Side-chain requirements for a nanobody against an NlpC/P60 family protein

A site made largely of loops, where aromatic and aliphatic side chains lie among polar groups and exposed backbone, poses a double problem: a binder must cover the nonpolar surface while pairing the polar groups it takes out of water. The site examined here belonged to an NlpC/P60 family protein from Paraburkholderia sp. BL18I3N2, and the binder was a 120-residue nanobody. All structures and changes in binding described below were predicted by computation, and none was measured.

Target sequence, possibly one domain of the protein: MIDRTRDAKDYGQSLMSAGFYEVNSAYLTKGDVVVIHPIANHPAGHMAMFDGQIWVSDFKQYHGFYPNQEYRTVQPPYKIYRHN

Starting nanobody: QVQLVETGGGLVQAGGSLRLSCAASGNISSIISMGWFRQAPGKQRELVAAILNNGGTGYADSVKGRFTISRDNTKGSVYLQMNSLKPEDTAVYYCAASPYVGRVEEYEYWGRGTQVTVSS

The two are predicted to dock like this:
């Protein structure tokens, strides 16, 4: 199947297909992935991985998994995924 | 600009219960993670329980099944119900909050602490 859903908002399904499961935990593990719902100016949403110290996408995110101030202001819903 | 005030500490006998409360004020809508830490005399501060604004929780192994963290996002309050208390739970308990989800030790806002003493 051609993956027409490379947008971050659709990566949850792809992650579960790859053996990740959704976690409802305040604790983080290296390799945890956050998938963040879109906002008006970012319709693809956002995805980042926890490297054990910080969240990383195409850049290091020193202020948590929301990647910039617009995301931090809007605080759209998110889900965290973990691989065994 | 978040201020945190803990209440509910005190002296309790082993096997007893306490409920800690933490009231947050200021820009509380920006807070994603809240938690409880404790520090016993001569020991390093440790995370006891944490809760995210999406309801996700986490507990230290030493308190699982005995302690329950809960949160009222609209009031900015977080609570710690502590049951089946043991003398080793004796510590100063601190409420903490962060606008981020990341390393546990990187909580940005801290309360002054409330003493919990569990007698045998």

Residues were numbered sequentially along each chain, without an antibody scheme. In the starting model, binder CDR2 lay along target residues N24 to Y27 and reached target Y78, with framework residues also meeting target Y27. CDR1 contacted target Y66 and Q75, while CDR3 met target L28, Q53, W55 and H63 to F65. Each step was made on the current lead, the best design to that point, and compared with it.

With N54→P in CDR2, the first step, the binder was predicted to rank far below the starting design. Binder N54 had packed against target Y78, and the variant could not be placed reliably on the target. Proline removes a backbone NH and restricts the chain, so it may have distorted this turn.

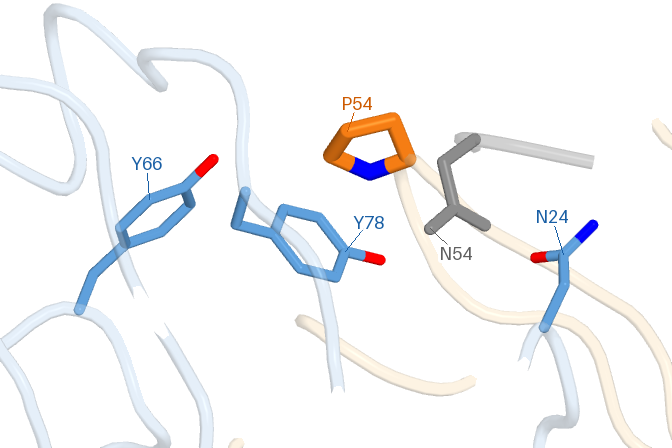
Binder N54→P near target N24, Y66 and Y78, with the old side chain in gray, the new one in orange and target residues in blue. Dashes in these pictures mark polar contacts in a single prediction; the text follows the consensus of the predictions, so the two can differ.

Y59→H, at the end of CDR2, made essentially no difference to predicted binding. Binder Y59 had formed a backbone hydrogen bond with target Y27, which the smaller histidine only grazed. That bond therefore appeared to contribute little, and the starting design remained the current lead.

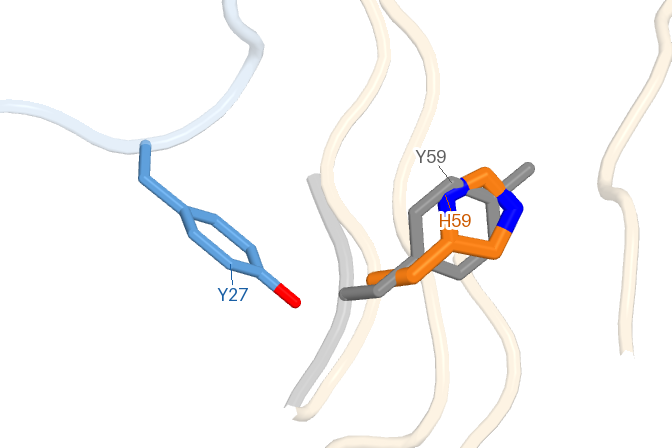
Binder Y59→H beside target Y27.

When the binder carried L52→P in CDR2 and Y100→P in CDR3, its predicted affinity fell sharply. Binder L52 had rested on target A26, and binder Y100 on target H63 and G64; no dependable complex emerged for the variant. Lost packing or altered backbone geometry in either loop could have been responsible.

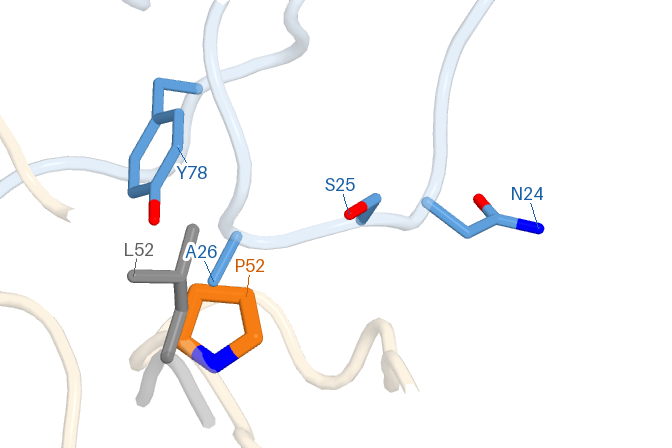
Binder L52→P with target N24, S25, A26 and Y78.

For S30→D in CDR1 with G58→S in CDR2, the predicted result was little or no change, and neither was kept. Binder S30 gave up its backbone hydrogen bond to target Q75, and the aspartate only brushed target R72 and Q75. Binder S58, like the glycine, lay lightly against target A26 and Y27, now also skirting target S25. Binder L47 lost its packing on target Y27 and binder Y59 its hydrogen bond there, suggesting that these contacts were dispensable.

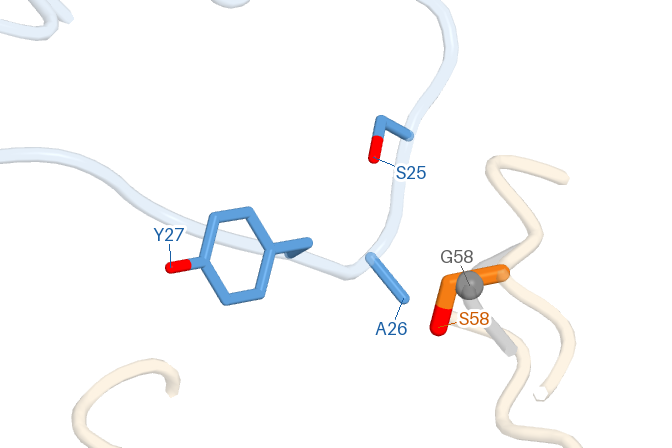
Binder G58→S alongside target S25, A26 and Y27.

With I32→S in CDR1 and N54→V in CDR2, the binder was expected to rank far below the current lead. The original residues had packed against target Y66 and Y78, respectively, and the variant's binding mode was uncertain. Serine offers less nonpolar surface, and branched valine fits many turns less readily than asparagine. Either could have mattered, although the earlier proline result was also consistent with a sensitive binder position 54.

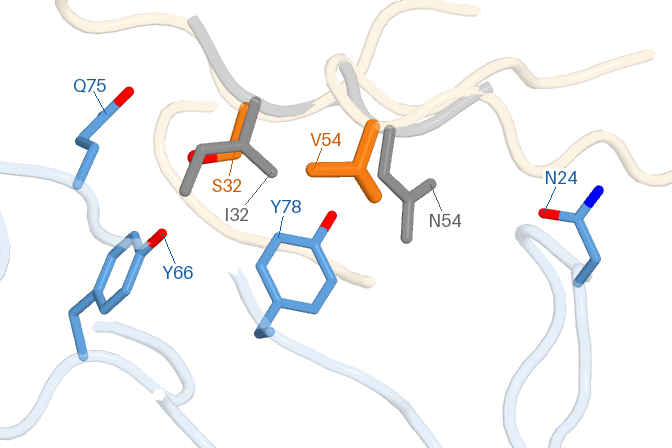
Binder N54→V and I32→S, laid onto the earlier design's pose, with target N24, Y66, Q75 and Y78.

N53→V in CDR2 together with G102→F in CDR3 was predicted to impair binding severely, and the model gave no trustworthy arrangement of the pair of proteins. Binder N53 had hydrogen-bonded to target Y78, which a valine side chain cannot do. Binder G102 had sat close to target L28, F50 and W55, where a phenyl ring may have lacked room. The two effects could not be separated.

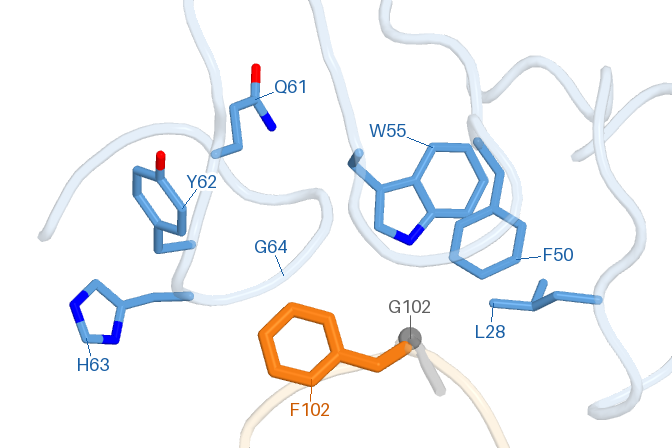
Binder G102→F among target L28, F50, W55 and Q61 to G64.

When the binder carried I51→T and Y59→Q, both in CDR2, its computed affinity held about steady, and the current lead was unchanged. Binder position 51 made only glancing contact with target A26 before and after. Glutamine at binder position 59, like histidine, lost the backbone hydrogen bond to target Y27 at no evident cost.

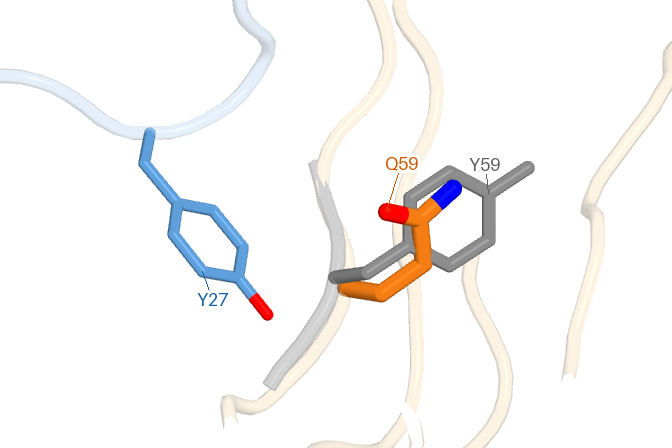
Binder Y59→Q beside target Y27.

For V101→F with E108→D, both in CDR3, the prediction was better binding, and the variant became the current lead. Binder F101 kept the valine's packing on target L28 and F65 and its backbone hydrogen bond to target W55, and extended to target A26. Binder position 108 made no lasting contact in either form, while binder Y100 ceased to pack on target G64. Fuller occupation of a hydrophobic patch was the more plausible cause, though the substitutions were not tested apart.

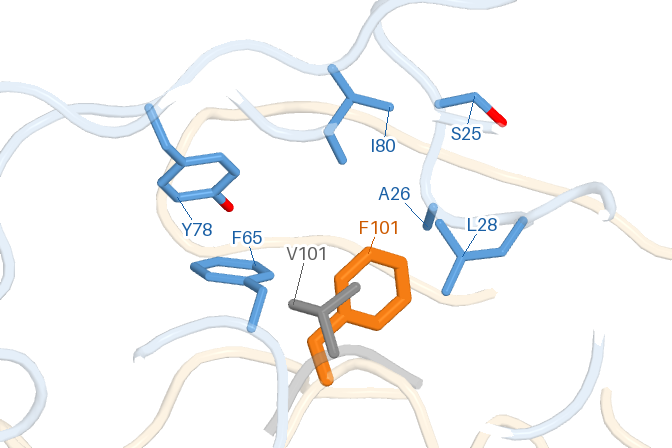
Binder V101→F with target S25, A26, L28, F65, Y78 and I80.

With S29→H and S30→H in CDR1 and L52→M and G56→W in CDR2, the binder was expected to rank far below the current lead. In that lead, binder S29 held the backbone hydrogen bond to target Q75, which binder S30 only skimmed. Binder L52 packed on target A26, and binder G56 made a backbone hydrogen bond to target N24. The variant had no well-defined placement. Tryptophan in place of a loop glycine was the most drastic change chemically, but any of the four could have contributed.

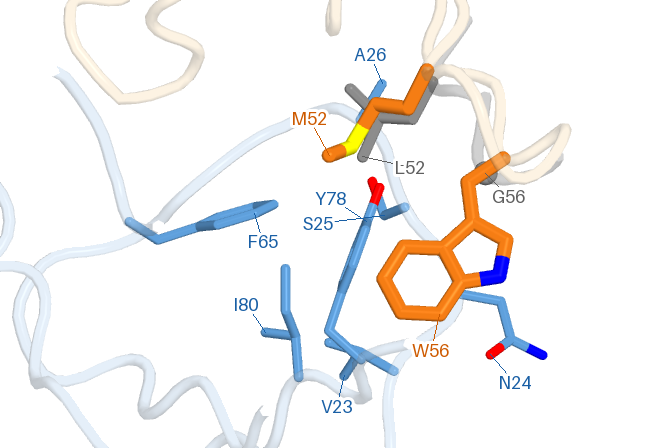
Binder G56→W and L52→M with target V23 to A26, F65, Y78 and I80.

G58→N in CDR2 combined with R103→S in CDR3 was predicted to improve binding, and both were carried forward. Binder N58 packed against target A26 and Y27, which glycine and the earlier serine had scarcely reached. Binder R103 had by then only a marginal contact with target Y62, whereas the short serine settled against target H63. Both positions gained packing, so neither could be credited alone.

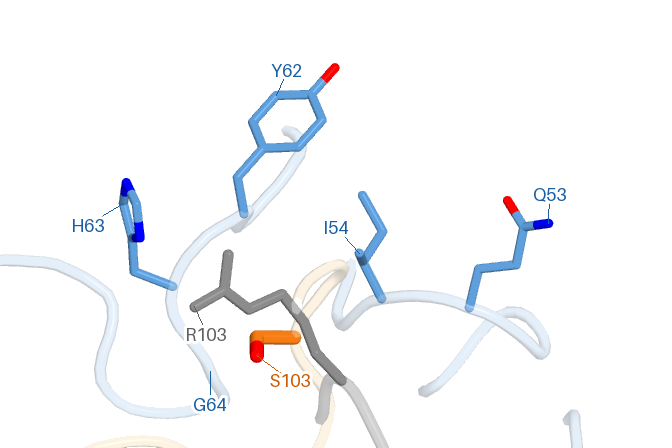
Binder R103→S near target Q53, I54, Y62, H63 and G64.

When the binder carried N53→A in CDR2 and Y100→Q in CDR3, its modelled affinity dropped steeply. The substitutions removed the amide that hydrogen-bonded to target Y78 and the ring that lay on target H63, and no reliable complex was obtained. This was a second large loss involving binder N53, though again alongside another substitution.

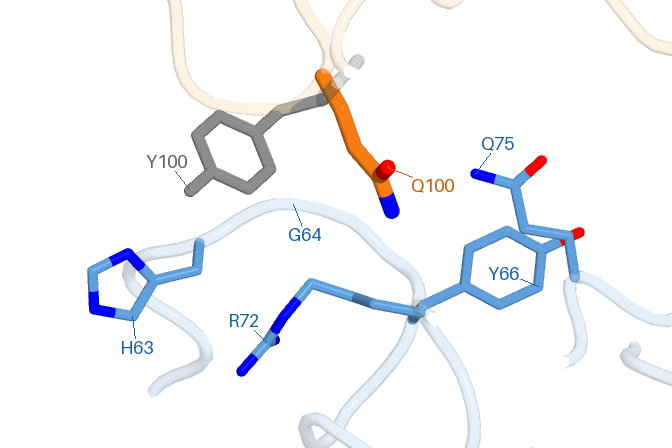
Binder Y100→Q with target H63, G64, Y66, R72 and Q75.

For Y100→L with V104→T, both in CDR3, the computed result was much worse binding. Binder L100 still packed on target H63, but binder S103 no longer did. Binder T104 lost the valine's faint contacts with target Q53, I54 and Y62. Leucine may have been a poor replacement for a flat ring against histidine, but these modest changes did not fully explain so large a loss.

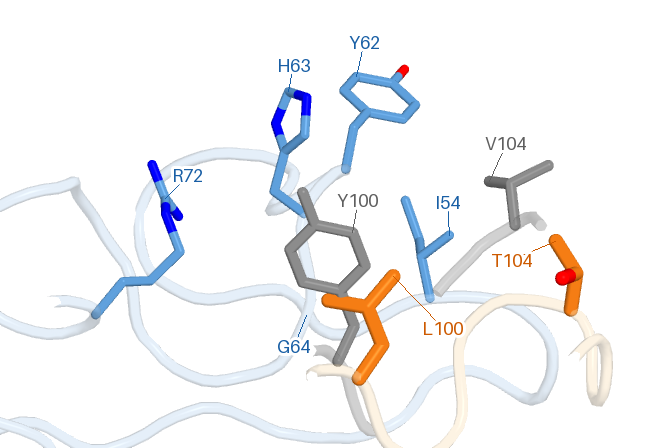
Binder Y100→L and V104→T with target I54, Y62, H63, G64 and R72.

With S33→L alone in CDR1, the binder was predicted to rank above the current lead, and replaced it. Binder S33 had no persistent target contact, the leucine only just reached target A26, and binder I32 lost its packing on target Y66. The contacts did not account for the gain; the leucine may have supported the neighbouring binder loops.

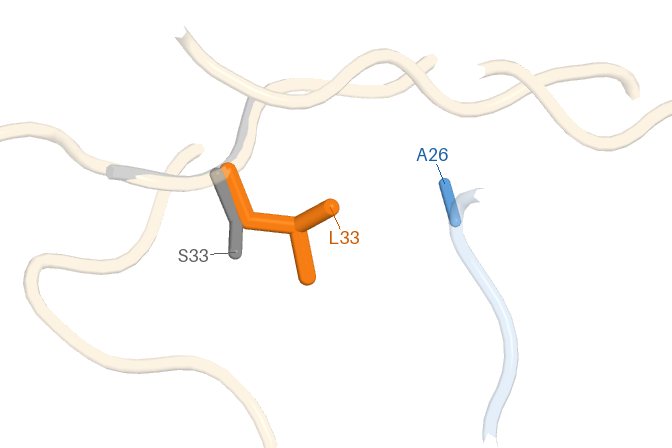
Binder S33→L near target A26.

S29→F in CDR1, T57→Y in CDR2, and P99→R and V104→M in CDR3 were together predicted to strengthen binding, and all four were retained. Binder positions 29 and 57 kept their backbone hydrogen bonds to target Q75 and A26, respectively, and binder position 99 remained without a stable contact. Binder M104 packed on target Q53 and I54, which the shorter valine had only grazed, and binder I32 regained target Y66. Methionine's reach offered a plausible explanation, but its share was not isolated.

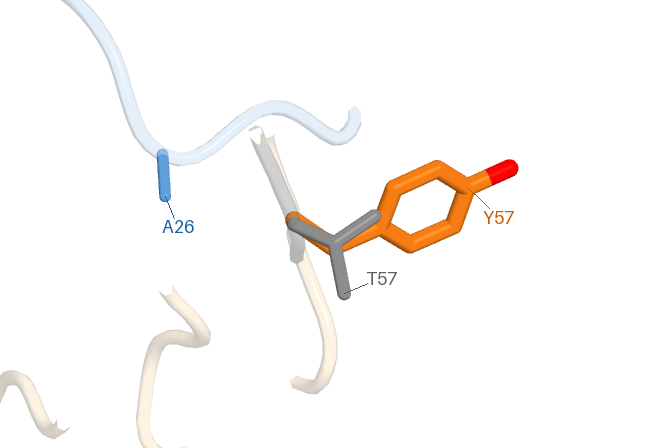
Binder T57→Y beside target A26.

When the binder carried F101→G alone in CDR3, its predicted affinity fell far below that of the current lead. Binder F101 had packed against target A26, Y27, L28, F65 and I80 and made a backbone hydrogen bond to target W55. Glycine retained only a trace of contact with target L28, and a new hydrogen bond from binder N53 to target Q75 did not compensate. This pointed to the side chain at binder position 101 as a hydrophobic anchor.

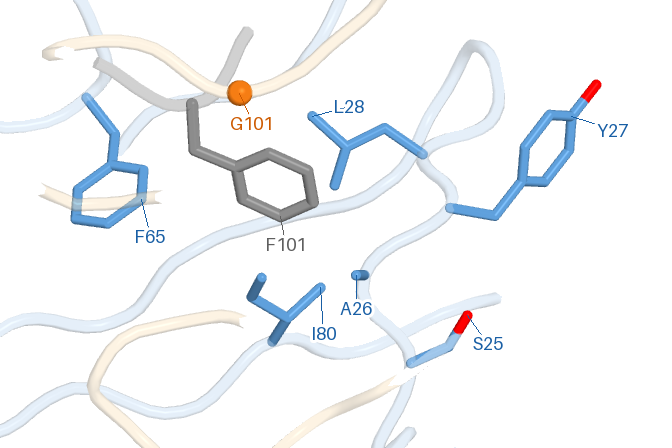
Binder F101→G with target S25 to L28, F65 and I80.

For F101→V with G102→I, both in CDR3, the prediction was far weaker binding. Binder V101 kept target L28, F65 and the bond to target W55, but gave up target A26, Y27 and I80. Binder I102 made only slight contacts, with target L28, F50, Q53 and Y62, and so packed no better than glycine. Valine had been tolerated in the starting design, so crowding at binder position 102 may have added to the loss of the ring.

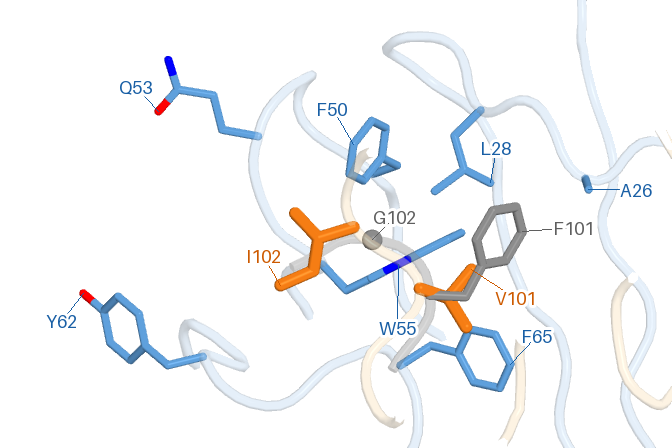
Binder F101→V and G102→I with target A26, L28, F50, Q53, W55, Y62 and F65.

The best design overall carried S29→F, S33→L, T57→Y, G58→N, P99→R, V101→F, R103→S, V104→M and E108→D. It was predicted to bind far better than the starting nanobody, and its interface was modelled with confidence.

Final sequence: QVQLVETGGGLVQAGGSLRLSCAASGNIFSIILMGWFRQAPGKQRELVAAILNNGGYNYADSVKGRFTISRDNTKGSVYLQMNSLKPEDTAVYYCAASRYFGSMEEYDYWGRGTQVTVSS

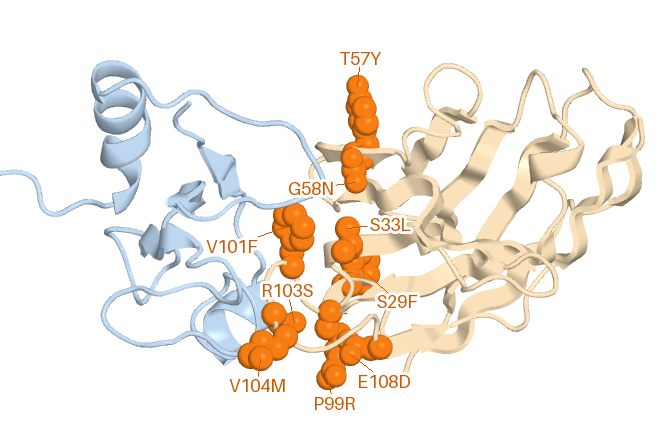
The whole final complex, with the target in pale blue, the binder in pale orange and side chains that differ from the start as orange spheres.

The predictions favored a large hydrophobic side chain at binder position 101, best met by phenylalanine among those tried, covering target A26, Y27, L28, F65 and I80 beside a backbone hydrogen bond to target W55. They also favored leucine at binder position 33, for reasons the contacts left open. Combined substitutions gave less direct support to binder Y100 and a small residue at 103 near target H63, binder M104 against target Q53 and I54, and binder N58 against target A26 and Y27. The favored design kept binder N53 and N54 at target Y78, binder L52 at target A26 and binder I32 at target F65 and Y66, along with backbone hydrogen bonds from binder positions 29, 56 and 57 to target Q75, N24 and A26, respectively. Binder position 59 tolerated change. The predictions disfavored stripping the side chain from binder position 101 or placing proline at 54. With less certainty about individual causes, they also disfavored variants that replaced binder L52, N53 or Y100, or put bulky residues in place of binder G56 or G102.